# Reading the Interface of a Carrier Domain Minibinder

The surface our binder covers is a largely helical patch of hydrophobic side chains, bordered by acidic residues that lie mostly in loops. It belongs to a carrier domain-containing protein from Bacillota, and the 85-residue minibinder meets it with helices 1 and 3.

Target sequence: MQQSPVTVEQIITMISEVKQDPSCLTRLDRDSDIIHDAGLDSIQLIHFILRVEDDFNVEIDFEEFDMEHLGSIQAFCNFVSLEANQGQAVEEQVKTV

Starting binder: SLEDQILLAKVEAFFIDFMGSVESLRKEPVDQNLVDEYERLAKEALSVVQAEVPDVEKVKELWKKVVKAFKKIFKDILRKKAENQ

Folding the sequences together gives this model.
């Protein structure tokens, strides 16, 4: 089973909703730092993480989660996509030639 | 390294914000032992990042612990609000 990758647009939308700030949709891009450029405070960061977990049906493992994964929206997308695929990696590997 | 110095500056601002949230969390319906542990970690993190020669690996470790502790607090708040319905 193949999951759709987490996209930059999806993450920017979630940030804008958590912050209640639609300017995020035009201000942020794939290279934006989620901590610094998006300007999430500690409560908003946790809301964002929980929102991501719910929307993508993943559980972020903080032993593997590093602040470098928040260093760009693209890096975060890559990390979440890997977390989502871990429970399905066996089936996906069978399909790979 | 320059990348470490950039990381330290970003994380210091975040630890200050984490410390600023403690008073708010003490007013929430949450197990106050969780808030005590979070505050302890946040205080340690801020002290380490503000040292004259910050231990970058310790800062990275403490950031993970602070975020994890805060996530536990938020989940407890949600659970207790559900119990009061």
């Amino acid at each position: 089973m193949q999951q759709s990758p987490v996209t930059v647009e999806q993450i920017i939308t979630m940030i804008s909703e958590v912050k209640q700030d639609p300017s995020c949709l035009t201000r942020l891009d794939r290279d934006s730092d989620i901590i610094h450029d998006a300007g999430l405070d500690s409560i908003q960061l946790i809301h964002f993480i929980l929102r991501v977990e719910d929307d993508f049906n993943v559980e972020i493992d903080f032993e593997e989660f590093d602040m470098e994964h928040l260093g760009s929206i693209q890096a975060f997308c890559n990390f979440v996509s890997l977390e989502a695929n871990q429970g399905q990696a066996v089936e996906e590997q069978v399909k790979t030639v | 390294s320059l990348e470490d110095q950039i990381l330290l500056a970003k994380v210091e601002a975040f630890f200050i914000d984490f410390m600023g949230s403690v008073e708010s969390l003490r007013k929430e319906p949450v197990d106050q032992n969780l808030v005590d542990e979070y505050e302890r970690l946040a205080k340690e993190a801020l002290s380490v990042v503000q040292a004259e020669v910050p231990d970058v690996e310790k800062v990275k470790e403490l950031w993970k612990k602070v975020v994890k502790a805060f996530k536990k607090i938020f989940k407890d708040i949600l659970r207790k609000k559900a119990e009061n319905q």

Every structure here is modeled, and every binding outcome is a prediction rather than a measurement. Each trial mutates the parent sequence, meaning the best design so far, and is compared with it.

## The aromatic residues and their neighbors

Binder Phe14, on helix 1, rests against target Ile35, Asp41 and Leu45, while binder Trp63, on helix 3, covers target Phe65, Met67 and Leu70. Would we expect F14N with W63M to bind less well? Yes, far weaker binding is predicted, and no reliable bound arrangement emerges. Losing two large rings probably removes too much hydrophobic contact.

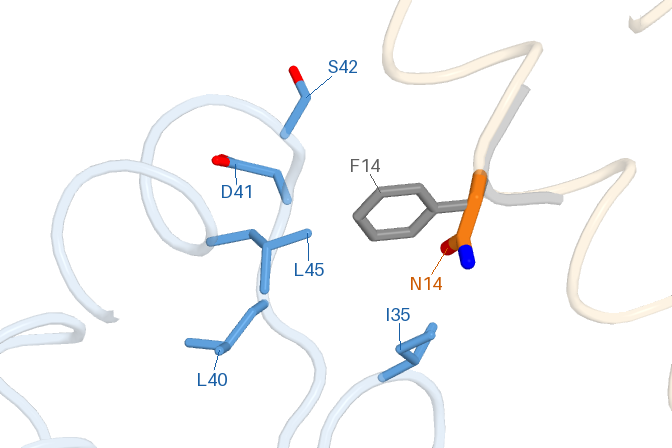
F14N overlaid on the parent's pose near target Ile35, Asp41 and Leu45, with the old side chain gray, the new one orange and target residues blue. Only one of the repeated predictions is pictured each time, with dashes for its possible hydrogen bonds; a bond that most other predictions lack is treated as absent in the text.

Binder Lys68, on helix 3, touches target Phe62 and forms a salt bridge with target Glu63. What is the verdict on K68H together with W63F? Neutral, by prediction, so the parent sequence stays. Binder His68 keeps target Phe62 but has no salt bridge, and binder Phe63 keeps target Met67 and Leu70 but misses Phe65. A smaller ring seems adequate in this pairing.

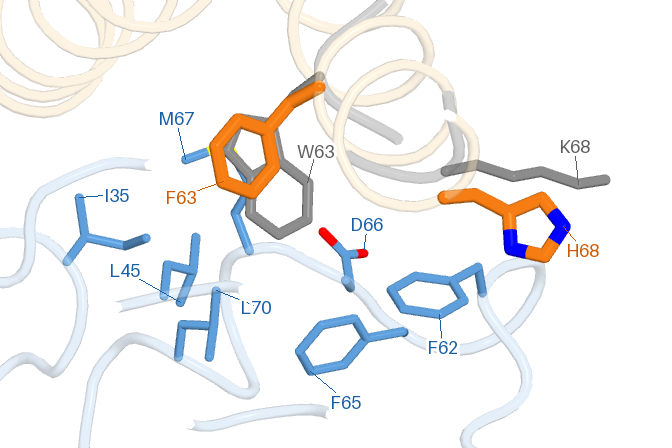
W63F and K68H beside target Phe62, Phe65, Met67 and Leu70.

True or false: W63M alone, replacing the ring over target Met67 and Leu70, changes little? False; predicted binding deteriorates. The binder's placement becomes uncertain, suggesting that flexible methionine, although hydrophobic, cannot stand in for a broad, flat ring.

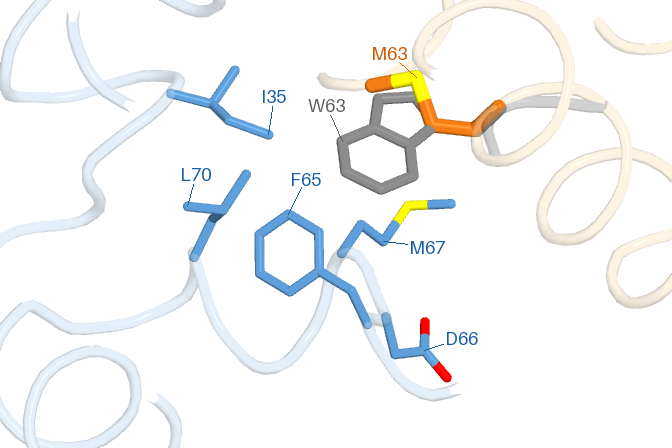
W63M overlaid on the parent's pose near target Phe65, Met67 and Leu70.

Binder Phe18, a helical turn beyond Phe14, leans on target Ser42. Is F14N with F18E predicted to hold the target more tightly? Seemingly not; its modeled grip loosens greatly. No dependable complex is found. Asparagine likely suits target Ile35 and Leu45 poorly, and glutamate may be repelled by target Asp41, but we cannot divide the blame.

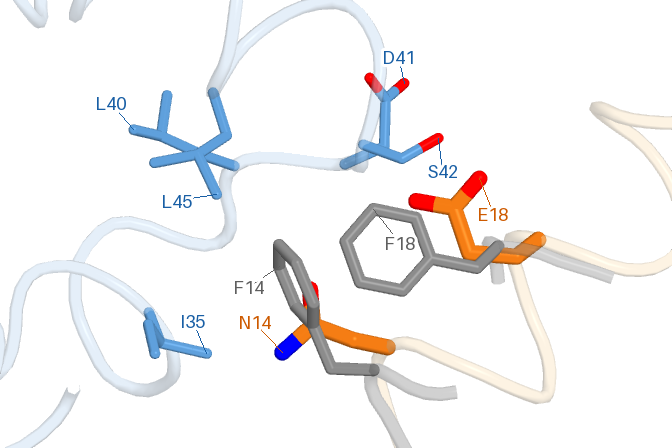
F14N and F18E overlaid on the parent's pose near target Ile35, Asp41, Ser42 and Leu45.

Return to the binder's ring over target Met67 and its lysine paired with target Glu63. Is W63Y with K68R expected to bind less well? Yes, weaker binding is predicted. Both mutations are conservative, yet the binder finds no clear seat. Tyrosine's hydroxyl may be awkward among hydrophobic residues, though arginine could also be responsible.

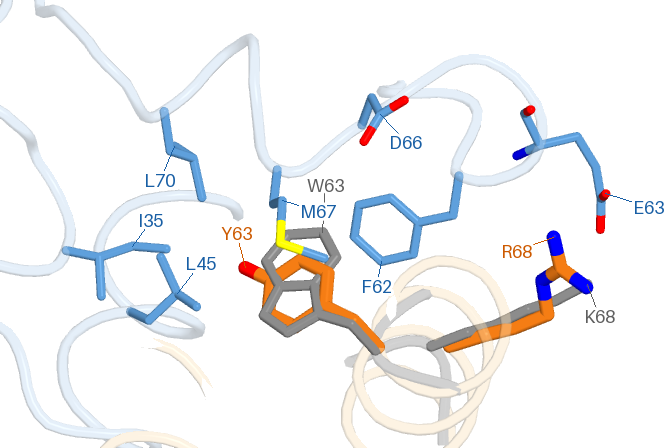
W63Y and K68R overlaid on the parent's pose near target Phe62, Glu63, Met67 and Leu70.

## Around target Leu50 and Phe62

Farther along helix 3, binder Phe74 lies against target Ile46, His47 and Leu50. Your verdict on F74D? Detrimental, according to the prediction. The pose is uncertain, plausibly because a carboxylate must shed water to sit on a mostly nonpolar surface and gets little in return.

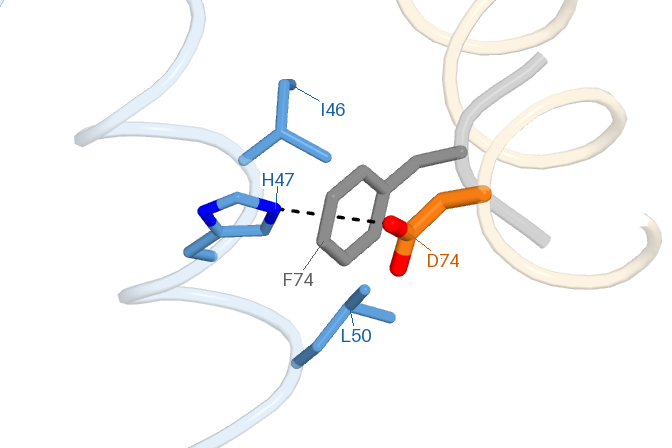
F74D beside target Ile46, His47 and Leu50.

Nearby, binder Lys71 touches target Leu50 and Phe62 and pairs its charge with target Glu53. True or false: K71Y with F74I makes little difference? False; predicted binding improves, and both mutations enter the parent sequence.

Binder Tyr71 spreads across target Ile46, Ile49, Leu50, Glu53 and Phe62, and hydrogen-bonds to that glutamate. Binder Ile74 retains target Ile46 and Leu50. Tyrosine may suit this spot by offering a ring to the hydrophobic residues and a hydroxyl to the acid, although neither mutation is tested alone.

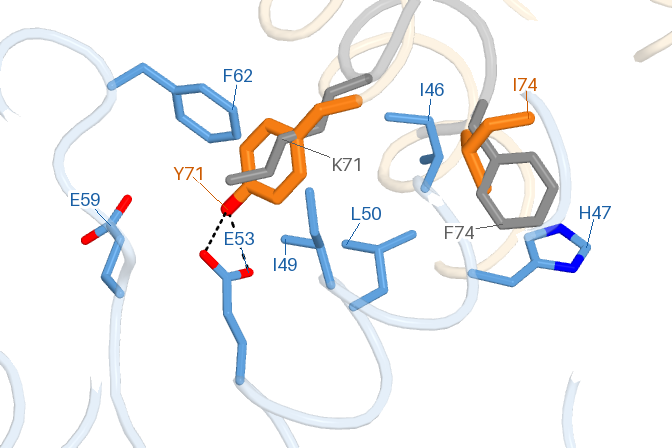
K71Y and F74I among target Ile46, Ile49, Leu50, Glu53 and Phe62.

Binder Lys68 still meets target Phe62 and Glu63. Does K68H by itself tighten the predicted hold? Seemingly yes; modeled binding improves, and the mutation is carried forward. Histidine stays against target Phe62 and gives up the salt bridge, so the contacts do not explain the gain. The earlier neutral pairing might reflect a cost from W63F, or simply a different parent sequence.

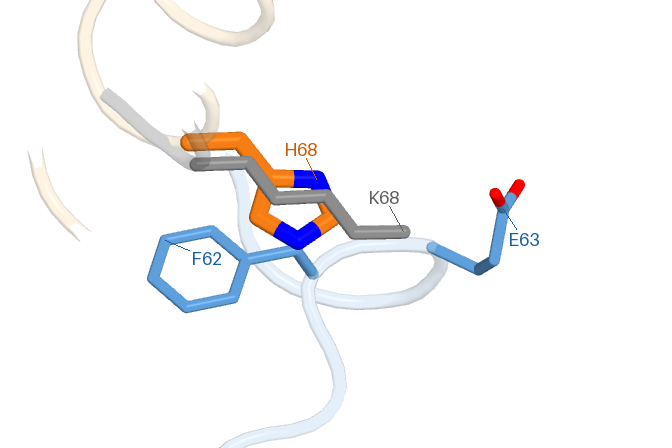
K68H beside target Phe62 and Glu63.

## Across the two binding helices

Binder Ile6, on helix 1, has no consistent target contact, while binder Val67, on helix 3, now touches target Leu45. Would you expect I6N with V67Q to bind less well? Yes, much weaker binding is expected. The modeled complex is unreliable. Glutamine may push a longer, polar group into a hydrophobic space, and asparagine may destabilize helix 1.

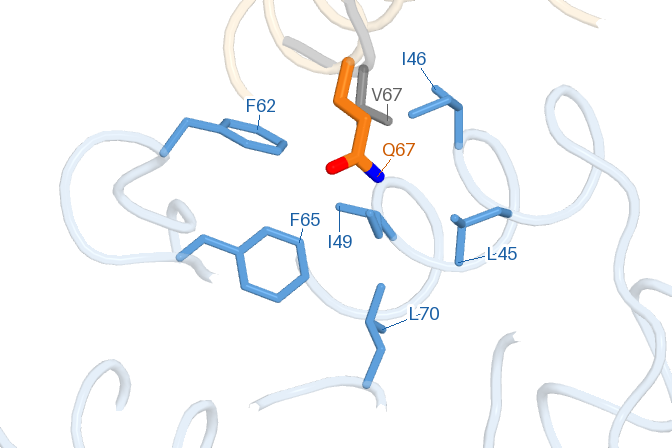
V67Q among target Leu45, Ile46, Ile49 and Phe62.

Binder Lys10, on helix 1, forms a salt bridge with target Asp33 and lies along target Ile35 and His36. Binder Trp63 still covers target Met67 and Leu70. How should we judge K10L with W63V? Strongly detrimental, by prediction. No convincing pose remains. Valine is probably too small to replace the ring, and losing the charge pair may add to the cost.

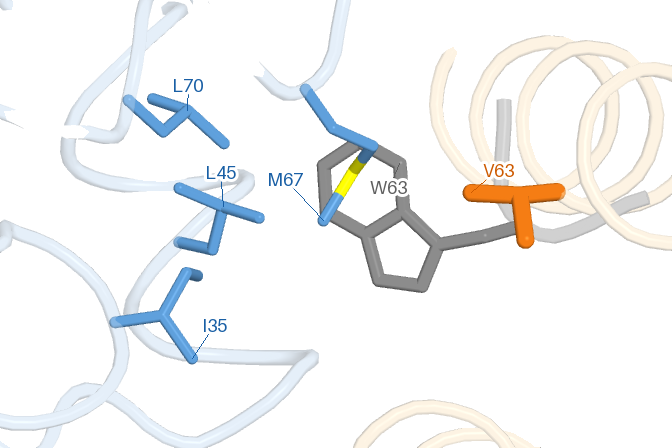
W63V near target Ile35, Leu45, Met67 and Leu70.

On helix 3, binder Phe70 sits against target Ser42, Ile43 and Ile46, while binder Tyr71 reaches target Ile49, Leu50, Glu53 and Phe62. True or false: F70Y with Y71A hardly matters? False; computed binding falls sharply. Binder Ala71 reaches only target Phe62, and binder Tyr70 loses target Ser42. The lost packing and hydrogen bond at position 71 offer one explanation, but the new hydroxyl at 70 may also hurt.

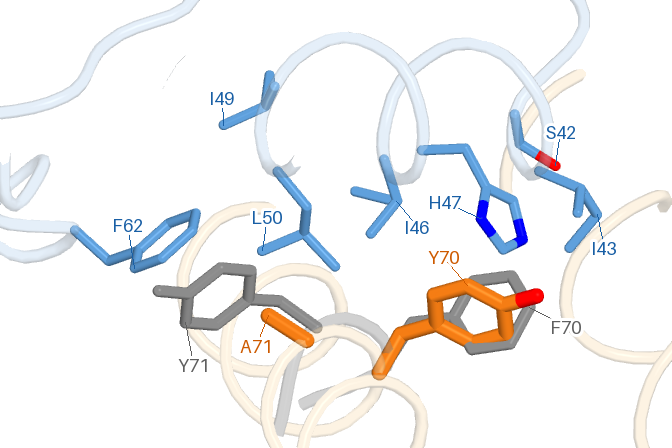
F70Y and Y71A near target Ser42, Ile43, Ile46, Leu50 and Phe62.

## The acidic rim

Binder Asp17, on helix 1, hydrogen-bonds to target Ser42, including its backbone, despite the like charge of target Asp41 nearby. Binder Lys64, on helix 3, only grazes the target loop from Phe62 to Asp66. Is D17A with K64Y expected to grip more firmly? Seemingly not; the predicted hold is far looser. The binder has no well-defined position. Alanine cannot make those hydrogen bonds, which may outweigh any relief from repulsion, and tyrosine could crowd the loop.

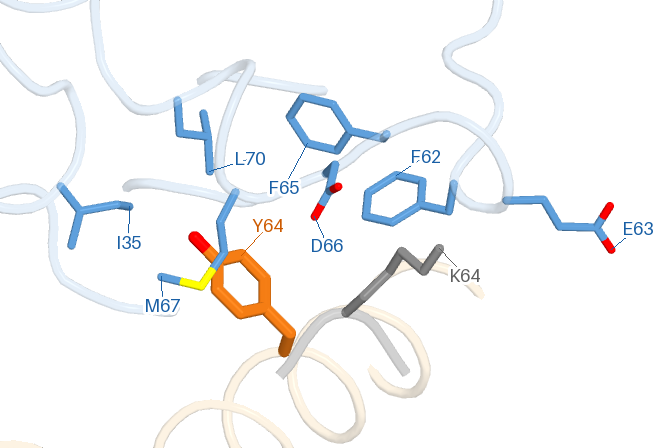
K64Y beside target Phe62, Glu63, Phe65 and Asp66.

Binder Leu7, on helix 1, touches target Met67, and binder Lys60, on helix 3, makes a salt bridge with target Glu68. Is weaker binding predicted for L7R with K60D? No, comparable binding is expected, and the parent sequence is retained. Neither new residue keeps a steady contact, while binder Trp63 gains target Asp66 and binder Val67 gains target Phe62. The lost contacts may be dispensable, or offset by those gains.

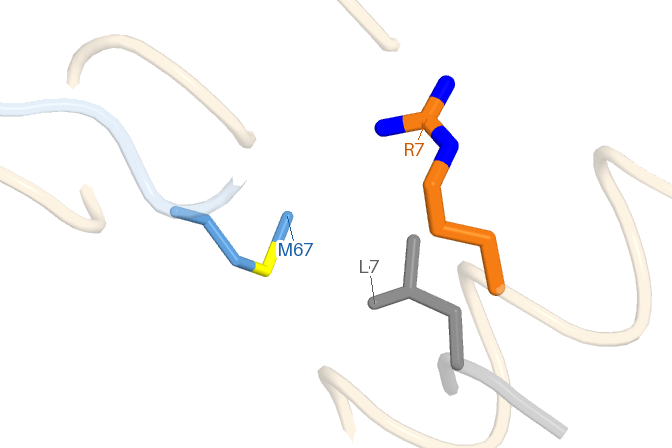
L7R beside target Met67.

## Around target Ser42 and Ile46

Binder His68 rests on target Phe62, and binder Phe70 on target Ser42, Ile43 and Ile46. What verdict would you give H68D with F70Y? Very detrimental, in the prediction. Binder Asp68 keeps target Phe62, but binder Tyr70 again loses target Ser42, and binder Asp17 loses its hydrogen bond to that serine's backbone. The hydroxyl may disturb this corner, while aspartate adds negative charge near an acidic loop.

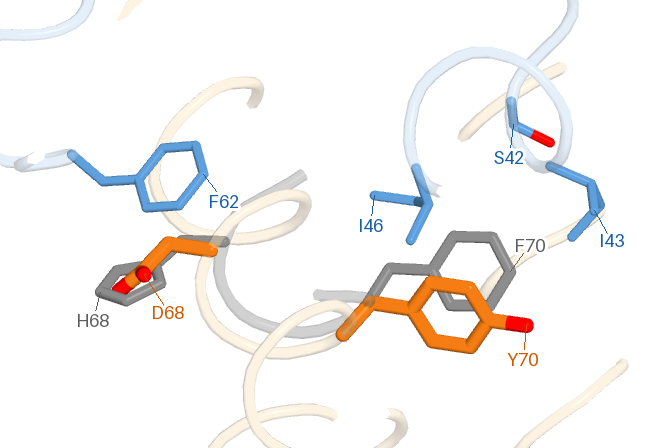
H68D and F70Y near target Ser42, Ile43, Ile46 and Phe62.

Binder Phe18 and Phe70 both press on target Ser42, from different helices. Is F18V with F70L expected to hold on more tightly? Seemingly yes; predicted binding is far stronger, and both mutations join the parent sequence.

Binder Val18 just brushes the serine, while binder Leu70 keeps target Ser42 and Ile46. Binder Trp63 gains target Asp66 and binder Tyr71 gains target Ile46, although helix 1 sheds some contacts. Smaller side chains may let helix 3 settle better, but the contacts alone do not account for so large a gain.

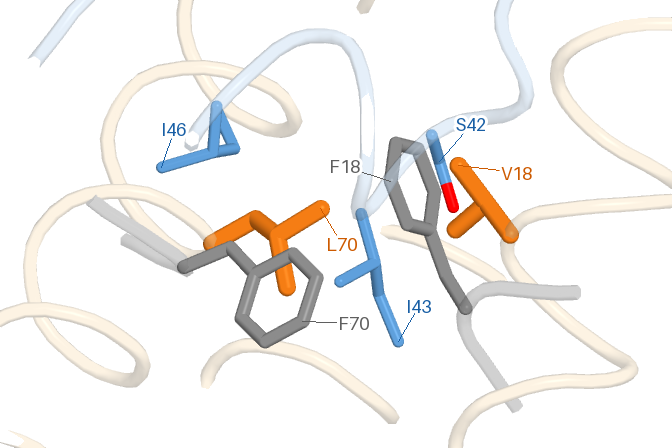
F18V and F70L beside target Ser42, Ile43 and Ile46.

Binder Asp17 still bonds to target Ser42 beside target Asp41, and binder Ile74 touches target Ile46. True or false: D17K with I74Y leaves computed binding much the same? False; predicted binding deteriorates greatly. Binder Lys17 gains a salt bridge to target Asp41 but lacks the serine hydrogen bonds. Binder Tyr74 reaches target Ile43 and Ile46, while binder Tyr71 loses target Ile46 and binder Lys60 loses target Met67 and Glu68. The hydrogen bonds may be worth more than matched charges, or the larger ring may shift helix 3.

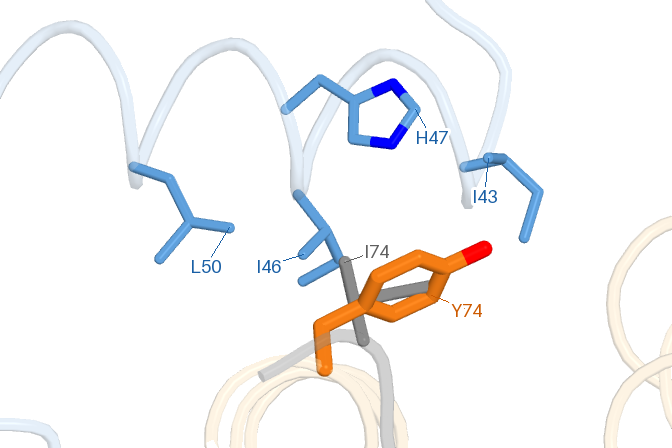
I74Y beside target Ile43, Ile46, His47 and Leu50.

## The whole interface

The best design carries F18V, K68H, F70L, K71Y and F74I. Its interface is modeled with confidence, and it is predicted to bind far better than the start.

Its sequence: SLEDQILLAKVEAFFIDVMGSVESLRKEPVDQNLVDEYERLAKEALSVVQAEVPDVEKVKELWKKVVHALYKIIKDILRKKAENQ

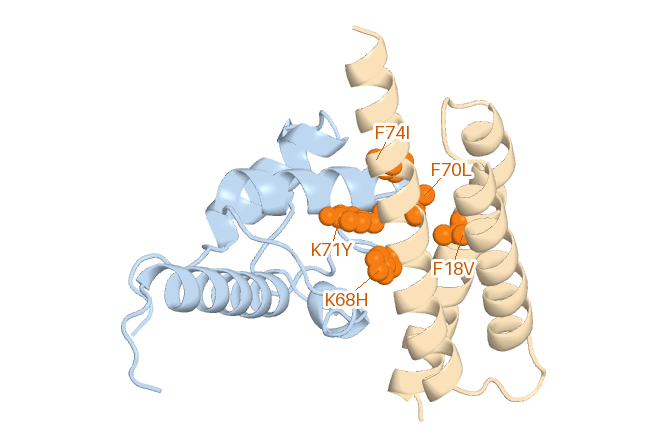
The final complex, with the target pale blue, the binder pale orange and side chains that differ from the start as orange spheres.

So what does this target want? The predictions favor a hydrophobic center built on binder Phe14 against target Ile35 and Leu45, tryptophan or perhaps phenylalanine at binder position 63 over target Met67 and Leu70, and binder Tyr71 linking the hydrophobic patch to target Glu53. Around these, they favor modest aliphatic side chains at binder positions 18, 67, 70 and 74, histidine at 68, and aspartate at 17 to hydrogen-bond with target Ser42. Binder positions 7 and 60 appear more forgiving.

The predictions disfavor methionine at binder position 63 and aspartate at 74. Less certainly, because the mutations come in pairs, they also disfavor polar replacements at 14 and 67, valine at 63, tyrosine at 63, 70 or 74, and giving up the serine hydrogen bonds to match a charge.